Side-chain replacements in a nanobody modelled against a Chloroflexota nucleotidyltransferase

The surface covered by the nanobody (VHH) comprised one face of a helix in a Chloroflexota nucleotidyltransferase, a neighbouring strand, and a loop leading into another helix. All structures and binding effects described here were computed, and none was measured.

Target sequence: MNNPTKQALTLDDLRGLRGQILAIVARNKAEDVRVFGSVARGEATPESDVDFLVTFQPGASLYDLSGLVLDLKELLGCDVNVVSDHPGLRERFRRRIMRDAVPL

Starting nanobody sequence: QVQLVESGGGSVQPGGSLRLSCVVSGYGFTILGVGWFRQVPGKGLEWVSGIELGSDSTYYADSVKGRFTISQDNAKNTVYLQMNSLKPEDTAMYYCAALALDDDTGADRLYWGKGTQVTVSS

The two are predicted to dock like this:
């Protein structure tokens, strides 16, 4: 049964909101935003999270990540997953993200 | 996976105090930090306070500085928010959130509790 109040977000939908997404990313001390996962592969469903990869600026804290997630969720009306591209990210996992990842 | 359970909410008169607790449980993750957020119905979530568990560094929104204190008890896997000098405008649903590092992937994730109500009124 389809959910009549929710549609799957596409990469084109996100790119239509690029200016707003970039503003949110910047005010939460992040940059280099990429989309990965099901949206990037064109396989998203209405229940899918939107997956972002970002790089945080020096001096950012966990509260900048929290603010970024909340602001993106409010803008997009769906669950959002944000992965920080940082040295602790395991190499194999990072390579899998980067296979799908596309610039916004 | 990570679970967070808030408690300690309730009703209090202006000028009163409450202590909120957030018990964090889970395995396969390292908890990097815990924060408190609040929401008044019909409004967005407002960040209140946060603590980085490794460094014990604490952070506060301007609206609560000097009145609220965040702390941790590692033995109990619990983060506390001591709320003093409460005002009617502090009335909200309070949520804790944890930033967790997946031990297998190194990816960070944000997990949320279900919230605890705080009501400040005469």
């Amino acid at each position: 049964m389809n959910n009549p109040t929710k549609q799957a977000l596409t990469l084109d939908d996100l790119r239509g909101l690029r200016g707003q997404i970039l503003a949110i990313v910047a005010r939460n001390k992040a940059e280099d935003v990429r989309v990965f996962g099901s949206v990037a592969r064109g396989e998203a469903t209405p229940e899918s999270d939107v997956d972002f990869l970002v790089t945080f600026q020096p001096g950012a804290s966990l509260y900048d990540l929290s603010g970024l997630v909340l602001d993106l969720k409010e803008l997009l009306g769906c669950d959002v997953n944000v992965v920080s591209d940082h040295p602790g990210l395991r190499e194999r996992f990072r390579r899998r993200i980067m296979r799908d990842a596309v610039p916004l | 996976q990570v679970q967070l359970v808030e408690s300690g909410g309730g009703s209090v008169q202006p000028g009163g105090s409450l202590r909120l607790s957030c018990v964090v449980s889970g395995y396969g993750f390292t908890i990097l930090g815990v924060g408190w957020f609040r929401q008044v119905p019909g409004k967005g979530l407002e960040w209140v306070s946060g603590i980085e568990l490794g460094s014990d560094s604490t952070y506060y929104a301007d609206s609560v500085k000097g009145r609220f204190t965040i702390s941790q008890d590692n033995a109990k896997n619990t983060v506390y928010l001591q709320m003093n000098s409460l005002k009617p405008e502090d009335t909200a649903m309070y949520y804790c959130a944890a930033l967790a590092l997946d031990d297998d992937t190194g990816a960070d994730r944000l997990y949320w509790g279900k919230g605890t109500q705080v009501t400040v009124s005469s």

Numbering runs sequentially along each chain, without an antibody scheme. Each candidate was made from, and compared with, the best design so far, called the parent. Replacements always refer to the nanobody.

The first candidate carried L110I in CDR3. The starting design could not be placed reliably on the target, so L110 had no assignable contacts. Predicted affinity was essentially unchanged. The binding mode remained uncertain, and the parent was kept.

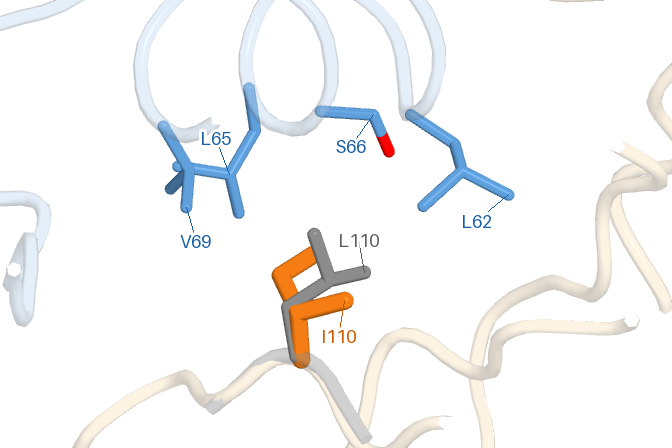
L110I near target L62, L65, S66 and V69, with the old side chain gray, the new one orange and target residues blue. Here and below, any dashes link polar atoms that lie close in one sampled model; the description keeps to bonds found in a majority of the models.

V34T+I51R+L110F altered one residue in each CDR, none with known contacts. The set made no appreciable difference to predicted affinity and was dropped. Its placement was still too doubtful to interpret.

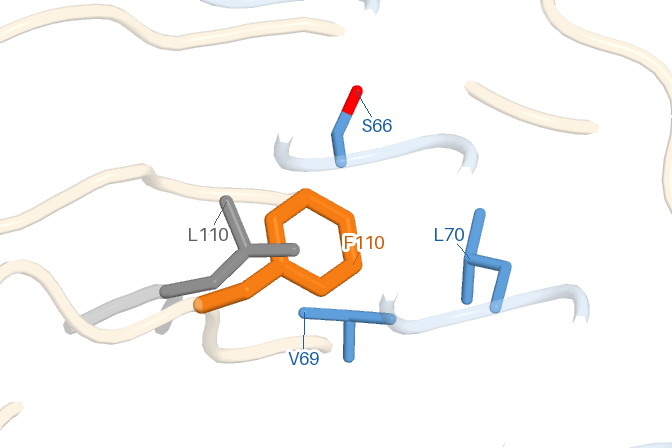
L110F with target S66, V69 and L70.

A97W exchanged a small alanine at the base of CDR3, also without defined partners, for tryptophan. Predicted affinity increased greatly, and this candidate became the parent. A well-defined complex emerged, with W97 against target L62 and S66. The broad indole ring probably filled space beside the helix that a methyl group could not.

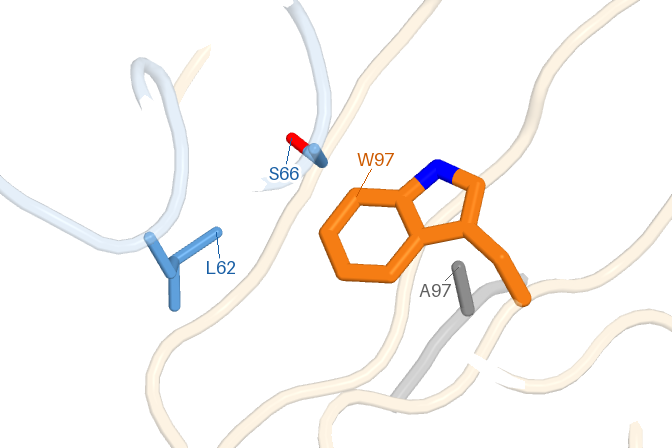
A97W with target L62 and S66.

In E52D+G106D+L110F, CDR2 residue E52 had rested on target L62, the G106 backbone had hydrogen-bonded to target H86, and L110 had covered target L65, S66 and V69. A large decrease in predicted affinity ruled the set out. D106 kept the H86 bond and added a salt bridge to target R90, but D52 only grazed L62 and F110 lost L65. Nanobody D108 gained L65 while losing a hydrogen bond to the target S84 backbone. Weaker helix packing or loss of glycine's flexibility may have outweighed the new charge pair.

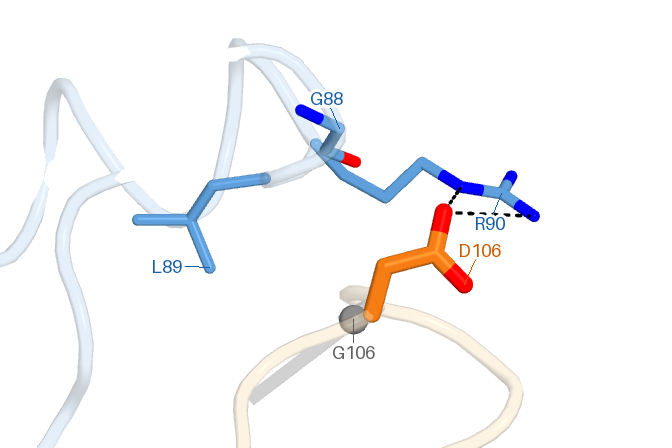
G106D with target G88, L89 and R90.

R109L replaced a CDR3 arginine that brushed target V82, V83 and F93. Predicted affinity increased, and the replacement was carried forward. L109 lightly touched target N81, V82 and V83, while nanobody D108 lost its bond to S84. These contacts did not explain the gain, although an uncharged side chain may have suited the largely nonpolar surroundings.

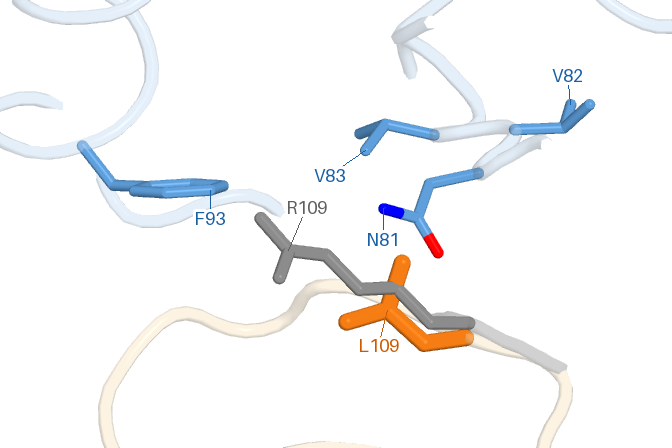
R109L with target N81, V82, V83 and F93.

E52D+D56G+D103R changed acidic residues in CDR2 and CDR3. E52 had contacted target L62, D56 had no persistent partner, and the D103 backbone had bonded to target R90. With an increase in predicted affinity, this became the new parent. D52 and R103 preserved those contacts, G56 remained unengaged, and nanobody Y59 gained contact with L62. Closer CDR2 packing or reduced negative charge may have helped, but no single replacement could be credited.

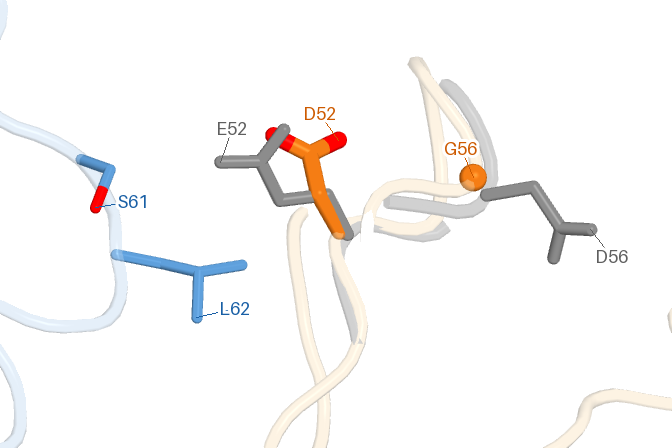
E52D and D56G with target S61 and L62.

W97A removed the ring lying against target L62 and S66. Predicted affinity decreased sharply, so tryptophan stayed. The nanobody could no longer be placed reliably, suggesting that W97 remained an anchor despite the intervening replacements.

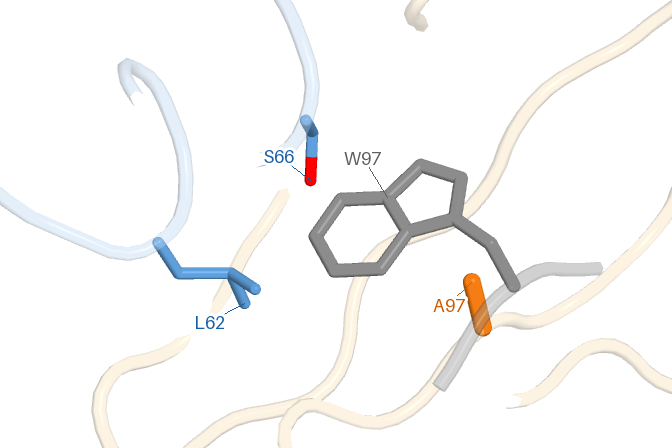
W97A with target L62 and S66.

R103L concerned the residue whose backbone bonded to target R90. Predicted affinity held about level, and the parent was retained. L103 only skimmed R90, so neither the arginine nor that hydrogen bond appeared essential.

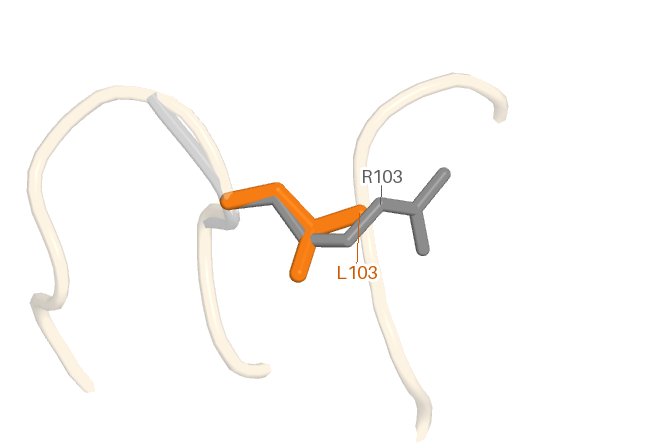
R103L, with no target residue close enough to be drawn.

T105P replaced a CDR3 threonine that touched target F93 and shared a backbone-to-backbone hydrogen bond with target R90. The candidate was rejected after a large decrease in predicted affinity. P105 kept both interactions and leaned on R90, and nanobody D104 gained a salt bridge to target R92. However, G106 lost its bond to target H86, framework F37 left target S66, and framework W112 shifted from target L70 to V69. Proline's rigidity may have reshaped the loop and displaced the wider interface.

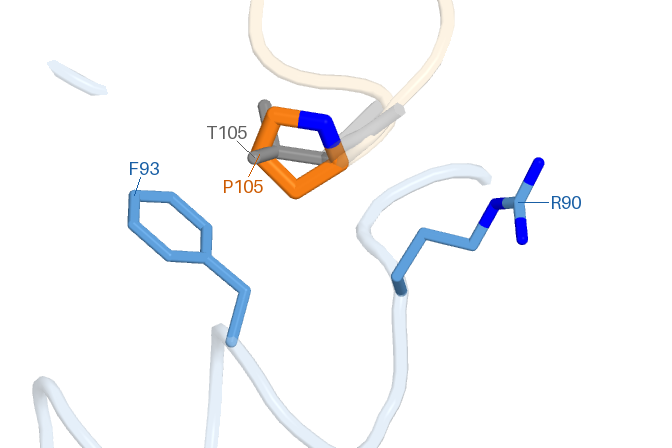
T105P with target R90 and F93.

T105Q+G106Q+A107M enlarged consecutive CDR3 residues, which had contacted target R90 and F93 (T105), H86 (G106) and F93 (A107). Predicted affinity decreased markedly, and the set was discarded. No dependable binding mode remained, possibly because this stretch lacked room for the combined bulk.

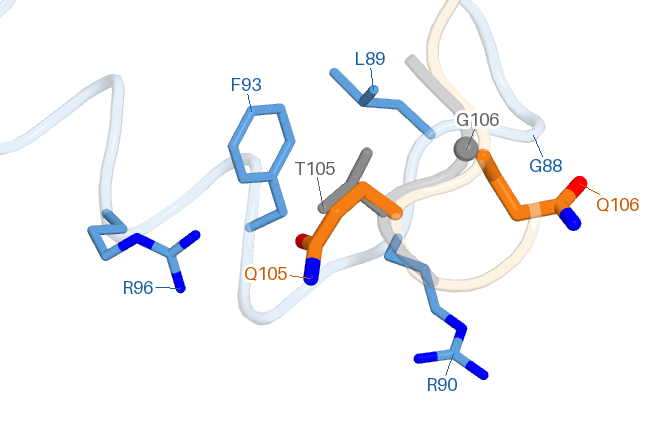
T105Q and G106Q with target G88, L89, R90, F93 and R96.

W97T+T105W+L110Y altered the CDR3 residues touching target L62 and S66 (W97), R90 and F93 (T105), and L65, S66 and V69 (L110). There was a steep decrease in predicted affinity, and the parent stood. The placement became uncertain. Given the W97A result, losing the indole could have been enough, although the other replacements may have contributed.

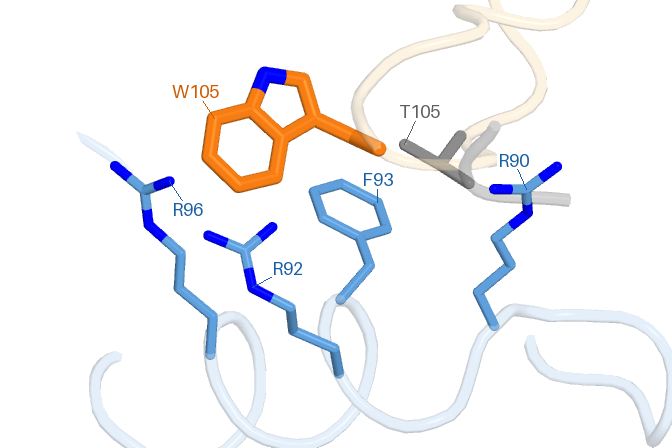
T105W with target R90, R92, F93 and R96.

G106P put proline in place of the glycine bonded through its backbone to target H86. Predicted affinity decreased greatly, and glycine was kept. P106 lay against target R90 without the H86 bond. Nanobody A107 and L109 settled against target V83 and N81, respectively, but T105 lost its R90 bond, and framework F37 and W47 lost packing with target S66. Proline lacks an amide hydrogen and restricts the backbone, either of which could have disrupted the loop.

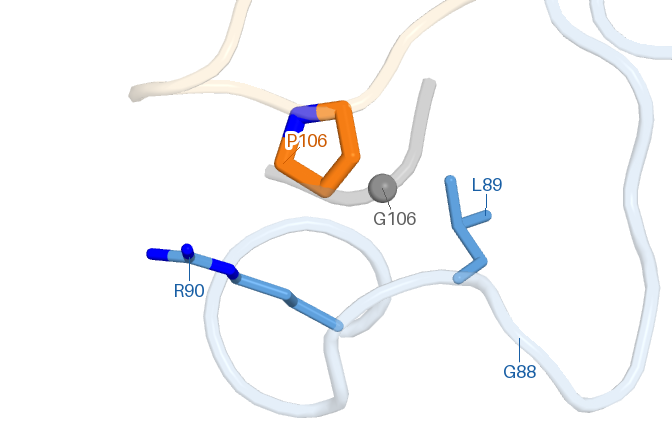
G106P with target G88, L89 and R90.

L32S+T105W+G106S combined a CDR1 position that grazed target L62 with the CDR3 pair contacting target R90, F93 and H86. Predicted affinity decreased, so none was adopted. S32 still grazed L62, and W105 kept the R90 bond and F93 contact while reaching target R92. S106 bonded to R90 instead of H86. That switch may have been costly, but it was not tested alone.

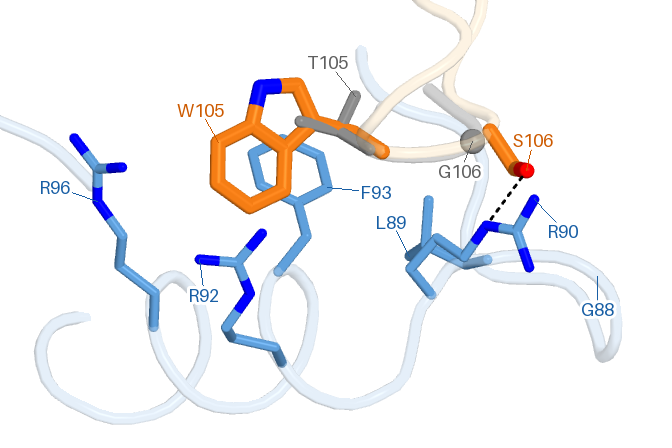
T105W and G106S with target G88, L89, R90, R92, F93 and R96.

L99F substituted an aromatic ring for the CDR3 leucine resting on target L62 and L65. A decrease in predicted affinity left the parent in place. F99 touched the same leucines, but nanobody Y59 moved from L62 to target S61, suggesting that the larger ring disturbed neighbouring packing.

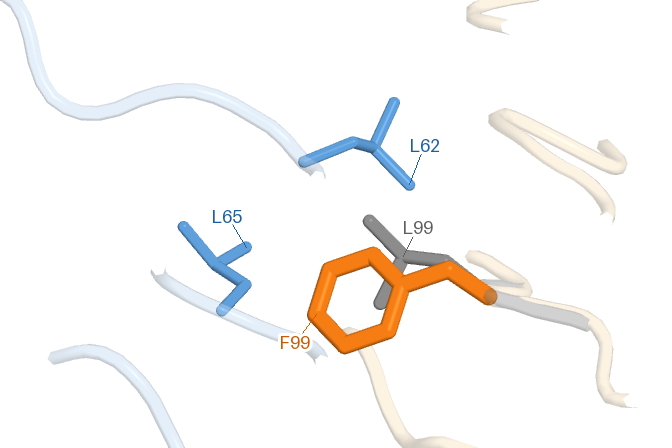
L99F with target L62 and L65.

L110Q introduced a polar amide where leucine had covered target L65, S66 and V69. Predicted affinity showed a large decrease, and leucine was retained. Q110 kept V69 and hydrogen-bonded to the target V82 backbone, but left L65 and S66. Framework L45 lost its contacts with target K73 and E74, and W47 its hydrogen bond to S66. The new bond apparently could not compensate for reduced hydrophobic packing along the helix.

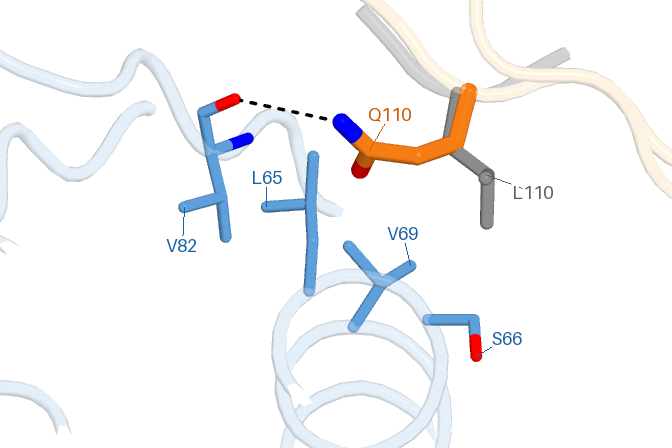
L110Q with target L65, S66, V69 and V82.

D108V replaced a CDR3 aspartate in glancing contact with target L65, V82, V83 and H86. Predicted affinity decreased, and the candidate was set aside. V108 pressed against L65 and nanobody L32 against target L62, but both Y59 and W97 lost L62. The branched side chain may have shifted the nanobody at the expense of more useful contacts.

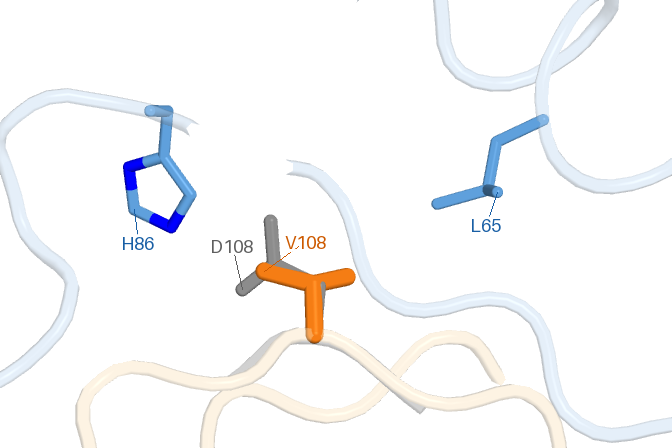
D108V with target L65 and H86.

Y59F removed the hydroxyl from a CDR2 tyrosine lying against target L62 and Y63. Predicted affinity scarcely moved, and the parent was kept. F59 made the same contacts, implying that the hydroxyl contributed little.

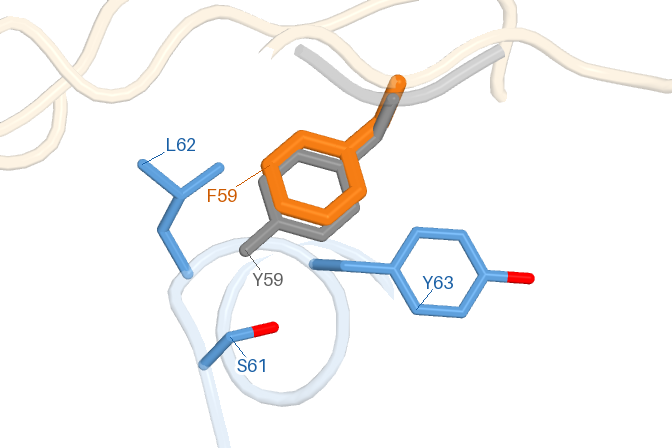
Y59F with target S61, L62 and Y63.

A107L enlarged the CDR3 alanine that touched target F93. This decreased predicted affinity and was not adopted. L107 met target V83 and L89 instead, and nanobody L99 lost target L62. Leucine was probably too large to sit where alanine had.

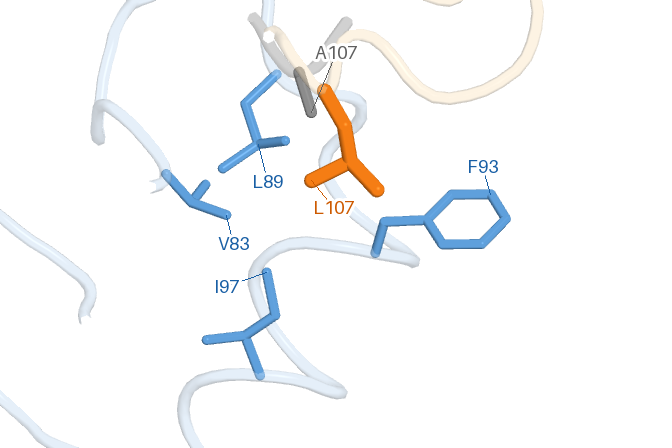
A107L with target V83, L89, F93 and I97.

The best design overall carried E52D+D56G+A97W+D103R+R109L. It had a confidently modelled interface and much higher predicted affinity than the start.

Final nanobody sequence: QVQLVESGGGSVQPGGSLRLSCVVSGYGFTILGVGWFRQVPGKGLEWVSGIDLGSGSTYYADSVKGRFTISQDNAKNTVYLQMNSLKPEDTAMYYCWALALDRDTGADLLYWGKGTQVTVSS

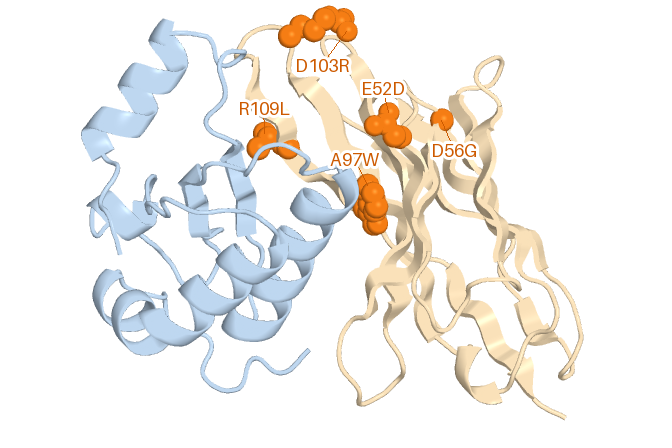
The final complex, with the target pale blue, the nanobody pale orange and side chains differing from the start as orange spheres.

The predictions favored broad, closely fitted nonpolar coverage of the target helix from L62 to E74. Tryptophan at nanobody position 97, against target L62 and S66, was the clearest requirement. Leucine was preferred to phenylalanine at 99 and to glutamine at 110, while either tyrosine or phenylalanine served at 59. Framework F37, L45, W47 and W112 extended the coverage around target L70, with hydrogen bonds from W47 to S66 and from the L45 backbone to E74, although these residues were never varied.

Beside target H86, R90 and F93, the predictions favored the compact T105, G106 and A107 segment and its backbone hydrogen bonds. They also preferred aspartate to valine at 108 and leucine to arginine at 109, whereas 103 accepted arginine or leucine. They disfavored shrinking W97, proline at 105 or 106, extra bulk at 107, and new salt bridges or hydrogen bonds gained at the cost of packing on the helix.